# Mutating a nanobody against a Pam3 plug gp18 domain protein

The target is the cyanophage baseplate Pam3 plug gp18 domain-containing protein of Formicincola oecophyllae, possibly a single domain of it: MITIYFEPSQYTAPPFQFSCALAEDNMTVSITWNAAAGRWYFRLQDGSFETLLYRPLIASPVDYDFNLVAGLSASSIVFREATQMFEITP

The starting binder is a 116-residue nanobody: QVQLQESGGGLVQAGGSLRLSCVASGRISSILQSVWFRQAPGKERKFVAAIFGSSITYAESVKGRFTISRDNAKNTVHLQMNSLKPEDTAVYYCHSSFEGLDDSYWGKGTQVTVSS

In silico complex, binder last:
């Protein structure tokens, strides 16, 4: 499991962004502030930079995994509230 | 397997300086992200500084006083701490993720104590 720390105060421009190897492809994760919704959004892009998913960044509590890429990947990406880390299981 | 080891902590008077190092050893690759955290007794672990690719970020409380840097040849991340204050007293931990590895790692921590 790979863990990546998210520090929201420093990534307004450019966005917080990283690549990760999922089962299906090397993907790009971007976290952006959505001003209209007043919250952070999670974007997943494939190797051709086509957006596969754009959704609210939903945090998981300590005892439950909300998989941000459920239905799109055999891999998992969970954002852990207590640690502010992405937990990536390729 | 990778191991992270912090060093450079100690006791220093307020206004002084320390330089922390986080050395990665074992089956390592290029650093993807490195983060310094600190934890005072009875408090939650707090963000201090991060290096992520070419991006460097700091907690507001340390901006202008602390500098994070990386020596890729030695697989080492440094935290230069200047103008130290008693509120900087904590155990300092490094956390690192590496290109192409399927895990991330924590160091065991190094104590920094700043006396008034």
């Amino acid at each position: 499991m790979i863990t990546i720390y998210f520090e929201p105060s420093q990534y307004t421009a450019p966005p917080f962004q990283f690549s990760c190897a999922l089962a299906e492809d090397n993907m790009t994760v971007s976290i952006t502030w959505n001003a209209a919704a007043g919250r952070w959004y999670f974007r997943l892009q494939d190797g051709s930079f086509e957006t596969l998913l754009y959704r609210p960044l939903i945090a998981s509590p300590v005892d439950y995994d909300f998989n941000l890429v459920a239905g799109l990947s055999a891999s998992s990406i969970v954002f852990r509230e207590a640690t502010q880390m992405f937990e990536i299981t390729p | 397997q990778v191991q992270l080891q912090e060093s450079g902590g100690g006791l220093v008077q307020a206004g002084g300086s320390l330089r922390l190092s986080c050395v990665a050893s074992g089956r390592i690759s290029s650093i993807l992200q490195s983060v310094w955290f600190r934890q005072a007794p009875g408090k939650e672990r707090k963000f201090v500084a991060a290096i992520f690719g070419s991006s460097i970020t700091y907690a507001e409380s340390v901006k202008g006083r602390f500098t994070i840097s990386r020596d890729n040849a030695k697989n080492t991340v440094h935290l230069q701490m200047n103008s130290l204050k008693p509120e900087d007293t904590a155990v300092y931990y490094c956390h690192s993720s590496f290109e192409g590895l399927d895990d991330s790692y924590w160091g065991k921590g190094t104590q920094v104590t700043v006396s008034s």

The site centers on the target's first strand, Ile2 to Tyr5. Around it lie strand residues Phe16 to Ser19 and Met85, loop residues Met1, Glu7 and Pro90, and the helical Gln10. The nanobody meets it with all three binding loops (CDR1, CDR2 and CDR3) and part of its framework.

All structures and rankings here come from computer modelling, and none has been confirmed by experiment. Each variant is made from and compared with the working design, the best one so far. Mutations are always in the nanobody, which is numbered sequentially, without an antibody scheme.

## 1. Ser104→Tyr

In CDR3, Ser104 packs against target Thr3 and hydrogen-bonds to it, backbone included. What happens with tyrosine here?

Result: The variant ranks far worse and has no reliable pose. A large ring probably cannot fit where serine sits so close to the strand.

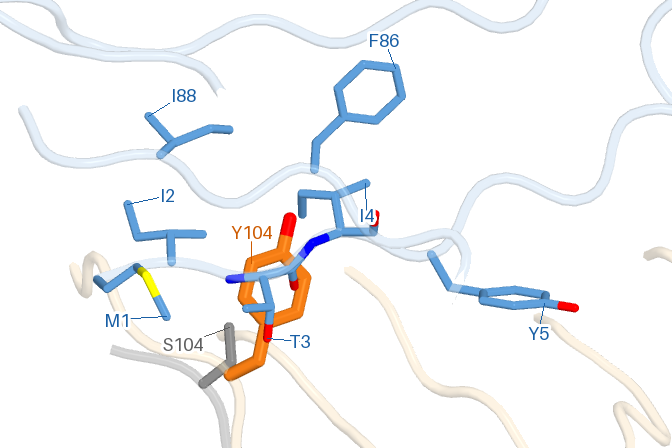
Ser104→Tyr overlaid on the earlier pose near target Met1 to Tyr5, with the old side chain gray, the new one orange and target residues blue. Throughout, dashed lines are the polar contacts of just the one model drawn; the description keeps to bonds found in a majority of the models.

## 2. Ser55→Trp/His95→Leu

Ser55 in CDR2 grazes target Tyr11, while His95 in CDR3 hydrogen-bonds to target Thr3 and rests against it and Met85. How do two hydrophobic replacements fare?

Result: They rank far worse, leaving the pose uncertain. Leucine cannot supply histidine's hydrogen bond, a plausible cause, though the bulky tryptophan may contribute.

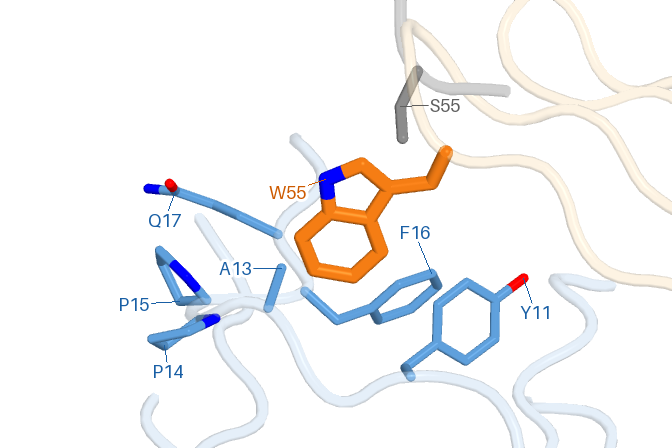
Ser55→Trp beside target Tyr11 and Ala13 to Gln17.

## 3. Tyr58→Val/His95→Asn

Tyr58 in CDR2 makes a backbone hydrogen bond to target Gln10, and His95 bridges target Thr3 and Met85. What do two smaller residues do?

Result: This pair ranks far worse, with no dependable pose. Asparagine is polar but may lack histidine's reach and packing surface. Valine's share is unknown.

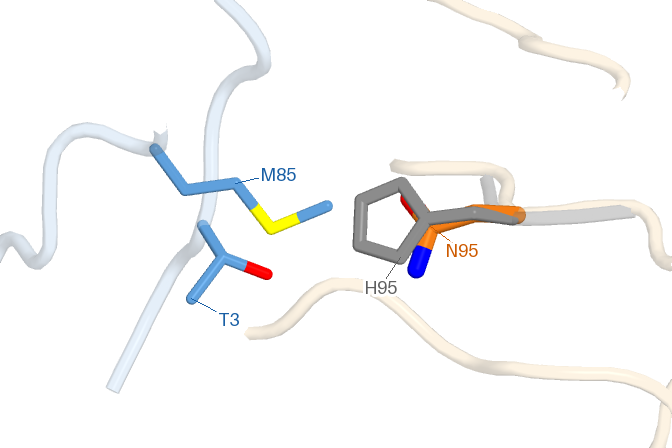
His95→Asn overlaid on the earlier pose by target Thr3 and Met85.

## 4. Asp103→Glu

Asp103 in CDR3 only brushes target Met1 and Ile2. What comes of lengthening it while keeping its charge?

Result: The variant ranks better and becomes the working design. Glu103 touches the same residues just as lightly, but nanobody Ser104 gains a backbone-to-backbone hydrogen bond with target Met1. The loop may now sit more snugly along the strand.

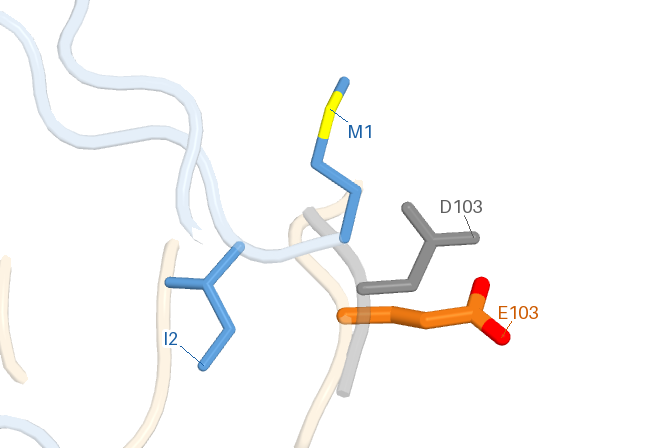
Asp103→Glu next to target Met1 and Ile2.

## 5. Asp102→Leu/Glu103→Tyr

Asp102 in CDR3 pairs its backbone with that of target Met1, and Glu103 skims target Met1 and Ile2. How does replacing both acids turn out?

Result: It ranks worse. Leu102 keeps the backbone bond and Tyr103 remains marginal, so the contacts do not explain the drop.

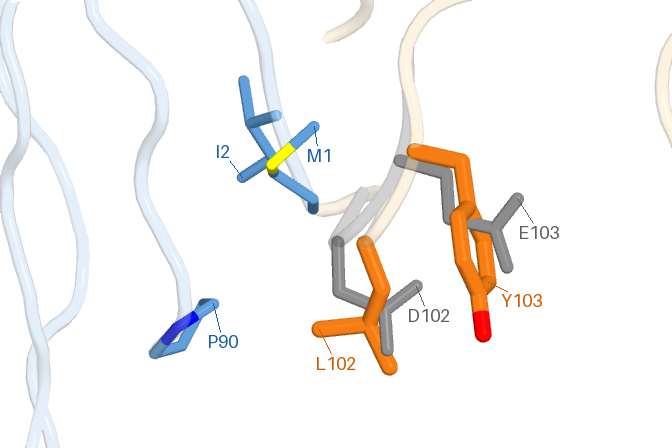
Asp102→Leu/Glu103→Tyr near target Met1, Ile2 and Pro90.

## 6. Leu32→Phe

Leu32 in CDR1 lies against target Ile4. How does an aromatic ring compare?

Result: Phenylalanine ranks far worse, and the model finds no convincing pose. The ring suits a hydrophobic partner chemically, but is probably too wide or rigid for this spot.

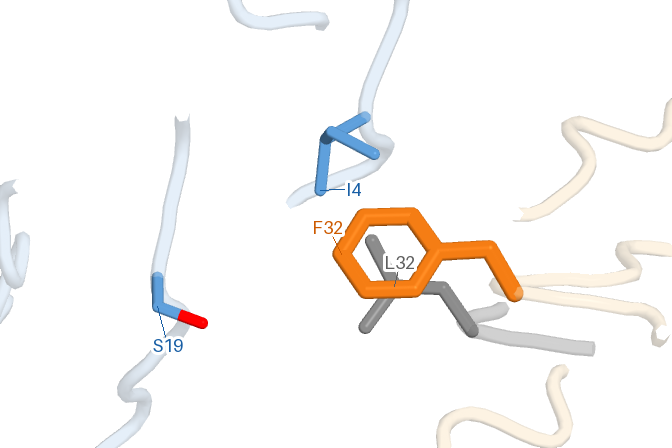
Leu32→Phe beside target Ile4 and Ser19.

## 7. Thr57→Trp/Asp102→Thr

In the working design, Thr57 of CDR2 just reaches target Glu7, and Asp102 has its backbone bond to target Met1. What is the effect of changing both?

Result: The variant ranks worse. Trp57 packs against target Gln10, Tyr11 and Phe16, but Thr102 loses the Met1 bond. Nanobody Phe52 also leaves target Ile4, and Ser97 loses its hydrogen bond to the target Thr3 backbone. New contact at the edge apparently fails to offset a looser hold on the strand.

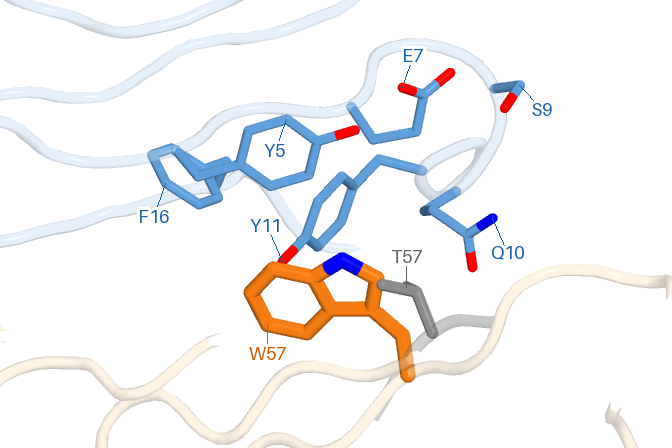
Thr57→Trp near target Glu7, Gln10, Tyr11 and Phe16.

## 8. Gln33→Trp/Glu103→Ala

Gln33 in CDR1 packs against target Ile4 and Tyr5 and hydrogen-bonds to the Tyr5 backbone, whereas Glu103 hardly meets target Met1 and Ile2. What if one grows and the other shrinks?

Result: The ranking is far worse, with no trustworthy pose. Tryptophan likely disrupts glutamine's close fit to the strand, although position 103 has already proved able to affect the outcome.

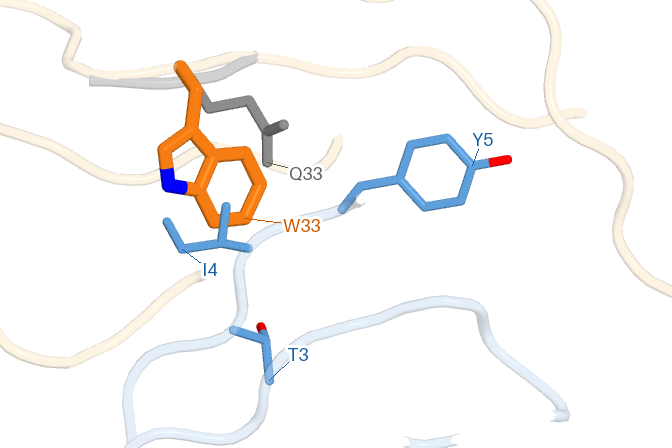
Gln33→Trp overlaid on the earlier pose by target Thr3, Ile4 and Tyr5.

## 9. Phe52→Met/Asp102→Arg

Phe52 in CDR2 covers target Ile4, Phe16 and Phe18, and Asp102 bonds to target Met1 through its backbone. How does a flexible side chain at 52 combine with a charge reversal at 102?

Result: The pair ranks better, and both mutations are carried forward. Met52 gives up Ile4 but stays on both phenylalanines. Arg102 keeps the backbone bond and adds packing against target Pro90. Methionine may adapt well to the aromatic patch, but neither mutation can be credited alone.

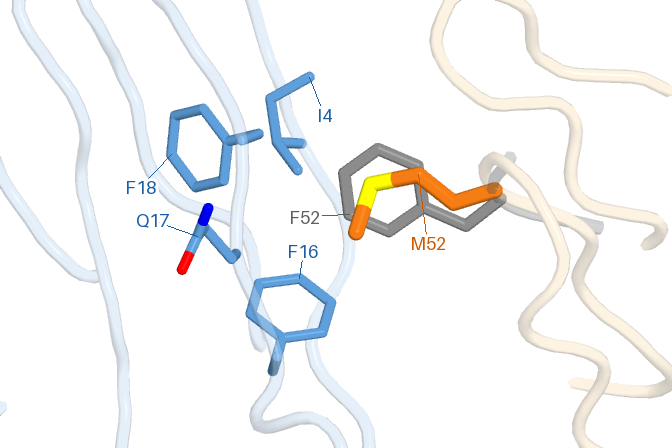
Phe52→Met beside target Ile4, Phe16 and Phe18.

## 10. Thr57→Val/Ser104→Asp

Thr57 now packs against and hydrogen-bonds to target Gln10, while Ser104 bonds to the backbone of target Met1 and Thr3. What follows when both hydroxyls are replaced?

Result: The variant ranks far worse and its pose is unresolved. Valine has no side-chain hydrogen bond to offer, and aspartate brings a charge close to the strand. Either could be responsible.

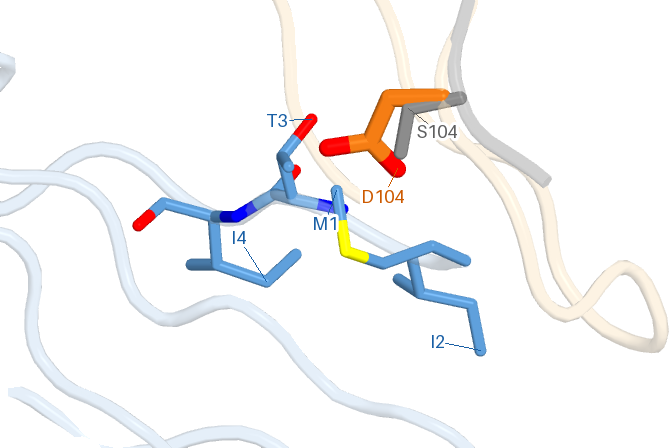
Ser104→Asp overlaid on the earlier pose along target Met1 to Ile4.

## 11. Thr57→Tyr/Tyr58→Thr

Thr57 engages target Gln10, and Tyr58 no longer has a consistent partner. What does swapping them do?

Result: The swap ranks worse. Tyr57 packs against target Tyr11 instead of Gln10, which Thr58 merely brushes. Nanobody Phe47 loses target Glu7, though Ser104 gains a hydrogen bond to target Thr3. As with tryptophan, a ring at 57 seems to bring no net benefit.

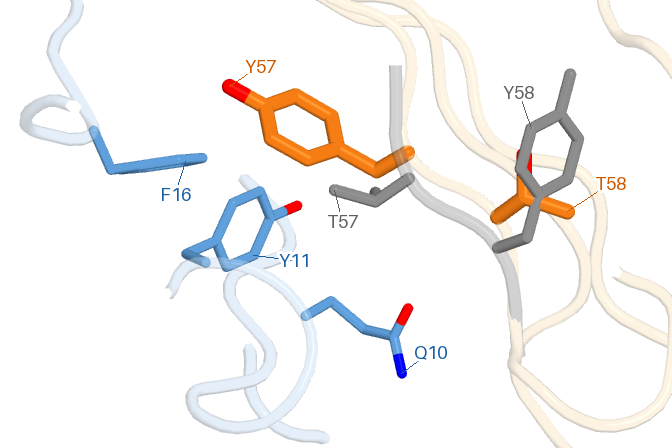
Thr57→Tyr/Tyr58→Thr near target Gln10, Tyr11 and Phe16.

## 12. Leu32→Gln/Glu99→Tyr

Leu32 rests on target Ile4, and Glu99 in CDR3 makes no lasting contact. How do an amide and an aromatic ring perform in their places?

Result: They rank better, giving a new working design. Gln32 still packs against Ile4 and adds a hydrogen bond to the target Ser19 backbone. Tyr99 only grazes Ser19, and nanobody Ser97 loses its bond to the target Thr3 backbone. Glutamine's slim stem and polar tip offer a likely explanation, but it is not tested separately.

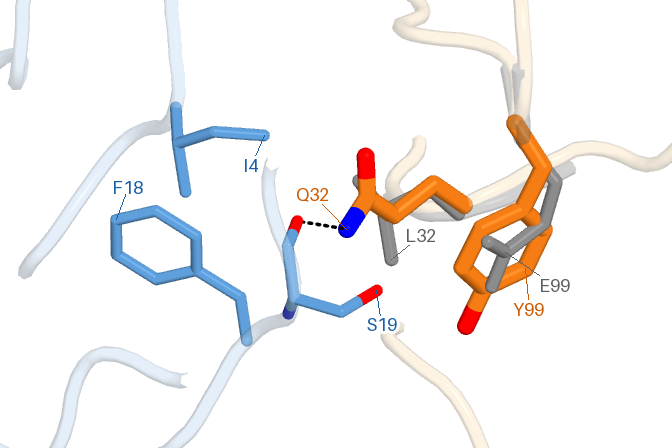
Leu32→Gln/Glu99→Tyr beside target Ile4, Phe18 and Ser19.

## 13. Ser104→Ile

Ser104 packs against target Thr3 and bonds to the backbone of both Thr3 and Met1. Where does isoleucine rank?

Result: It ranks far worse, without a settled pose. Its branched side chain adds bulk and removes the hydroxyl, again suggesting a tight, polar position.

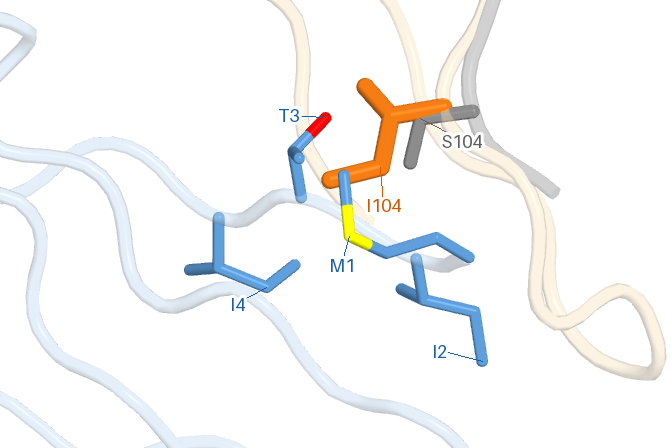
Ser104→Ile overlaid on the earlier pose along target Met1 to Ile4.

## 14. Ala59→Gly

Ala59 in CDR2 has no regular contact with the target. What does removing its methyl group do?

Result: The ranking is about the same, so alanine stays. Gly59 also lacks a steady partner, which fits a position outside the interface.

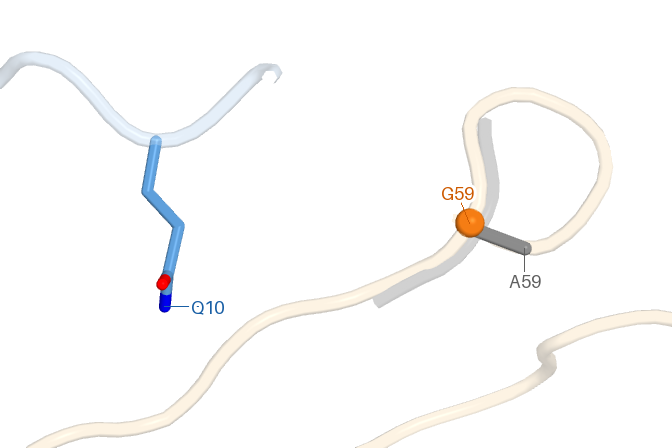
Ala59→Gly with target Gln10.

## 15. Tyr58→Asp/Ser104→Asp

Tyr58 has no consistent target contact, while Ser104 holds target Met1 and Thr3. How do two aspartates fare?

Result: They rank far worse. Asp58 finds no steady partner. Asp104 packs against target Ile2 and Thr3 and hydrogen-bonds to Thr3, but the Met1 backbone bond is gone. Nanobody His95 loses target Met85, while Gln32 gains a bond to target Ser19. Burying a charge at 104 may cost more than its contacts repay, though Asp58 could also matter.

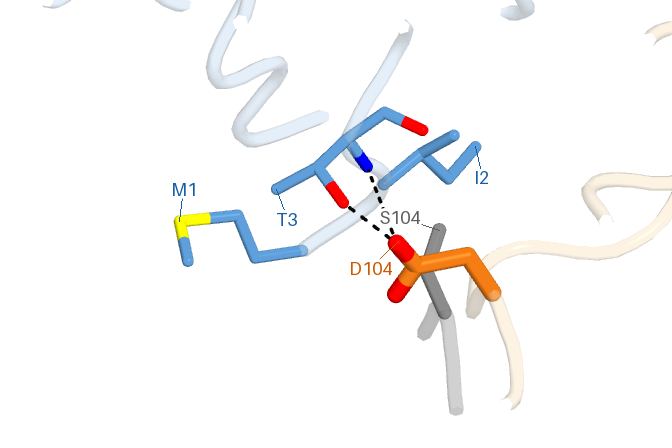
Ser104→Asp against target Met1, Ile2 and Thr3.

## 16. Arg102→Leu

The one steady contact of Arg102 is now its backbone bond to target Met1. What changes with leucine?

Result: Little changes in the ranking, and arginine is kept. Leu102 makes the same bond, and nanobody Ser104 adds one to target Thr3. The positive charge appears dispensable, and the earlier drop with Leu102 may reflect Tyr103 or the different background.

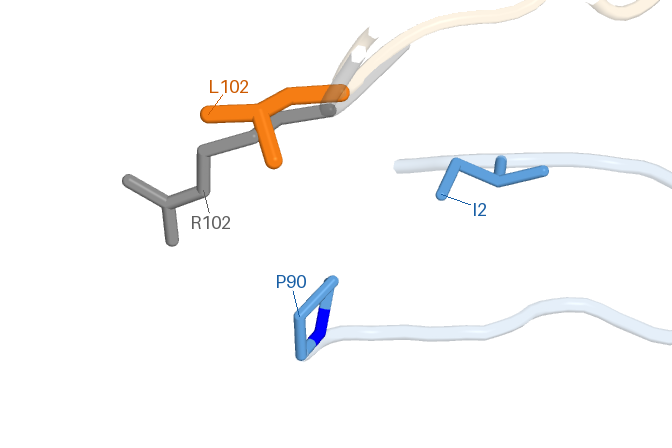
Arg102→Leu near target Ile2 and Pro90.

## 17. Ser97→Thr

Ser97 in CDR3 now only lightly touches target Ile2, Thr3 and Ile4. What does an extra methyl group do?

Result: The two designs rank about level, and serine remains. Thr97 hydrogen-bonds to the Thr3 backbone and packs against Ile4, and nanobody Ser104 gains a bond to Thr3. The contacts do not explain why the ranking stays put.

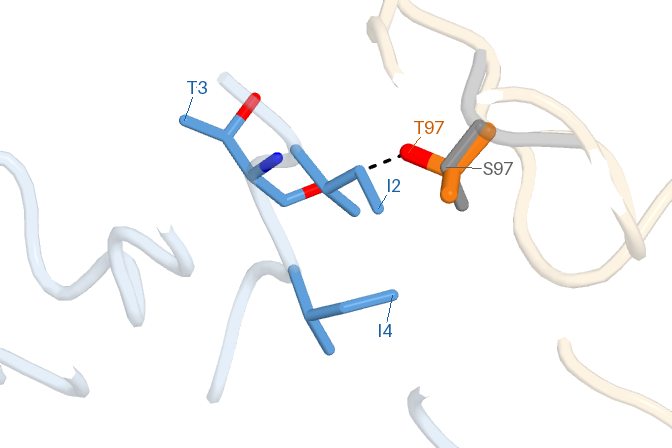
Ser97→Thr beside target Ile2, Thr3 and Ile4.

## 18. Ser97→Asp/Arg102→Tyr

Ser97 skims target Ile2 to Ile4, and Arg102 pairs its backbone with target Met1. How do an acid and a ring work here?

Result: The variant ranks far worse, and no pose is predicted with confidence. A charge at 97 may be poorly tolerated so near the strand's isoleucines, but Tyr102 cannot be ruled out.

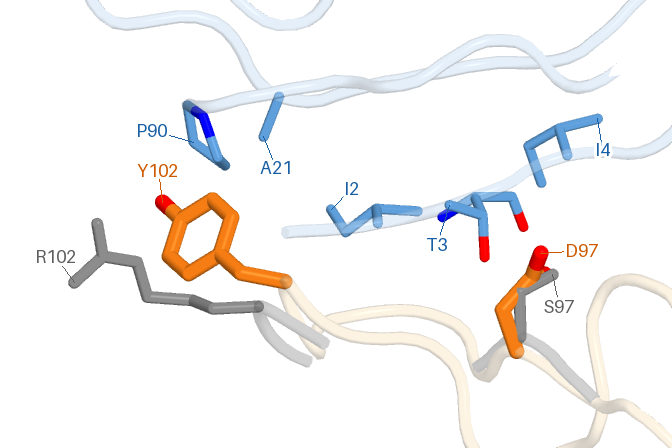
Ser97→Asp/Arg102→Tyr overlaid on the earlier pose near target Ile2 to Ile4, Ala21 and Pro90.

## The final design

The best design is variant 12, which carries Leu32→Gln/Phe52→Met/Glu99→Tyr/Asp102→Arg/Asp103→Glu. It ranks far better than the starting nanobody, and its interface is predicted with confidence.

Its sequence is: QVQLQESGGGLVQAGGSLRLSCVASGRISSIQQSVWFRQAPGKERKFVAAIMGSSITYAESVKGRFTISRDNAKNTVHLQMNSLKPEDTAVYYCHSSFYGLRESYWGKGTQVTVSS

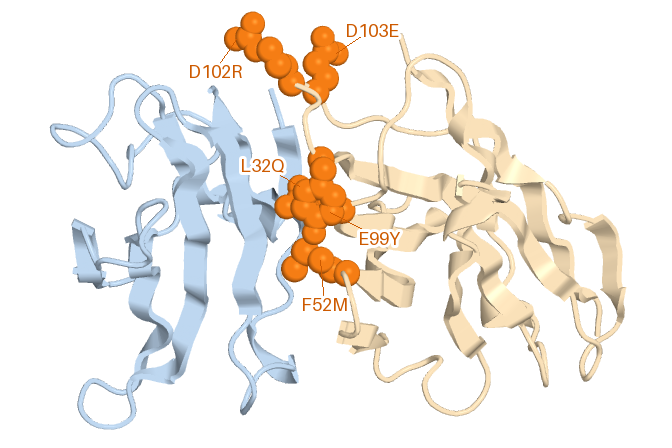
The final complex, with the target pale blue, the nanobody pale orange and side chains that differ from the start as orange spheres.

## What does this target want from a binder?

The predictions favor a close fit along the target's first strand. Nanobody positions 102 and 104 pair their backbones with target Met1, while Ser104 and His95 hydrogen-bond to target Thr3. Position 104 appears to need a small, neutral, polar residue. Arginine and leucine serve about equally at 102, and glutamate is preferred to aspartate at 103.

In CDR1, the favored design lays slender glutamines at 32 and 33 across target Ile4, bonding to the target backbone at Ser19 and Tyr5. Hydrophobic side chains surround this core: nanobody Val35, Phe37 and Phe47 on target Tyr5, Phe37 and Trp106 on target Met85, and Met52 on target Phe16 and Phe18. At the edge, the small, polar Thr57 meets target Gln10.

The clearest things to avoid are tyrosine or isoleucine at 104 and phenylalanine at 32. Paired mutations also argue, less firmly, against replacing His95, putting rings at 33 or 57, and placing aspartate at 97 or 104. Extra contacts alone do not ensure better predicted binding, especially when the hold on the strand loosens.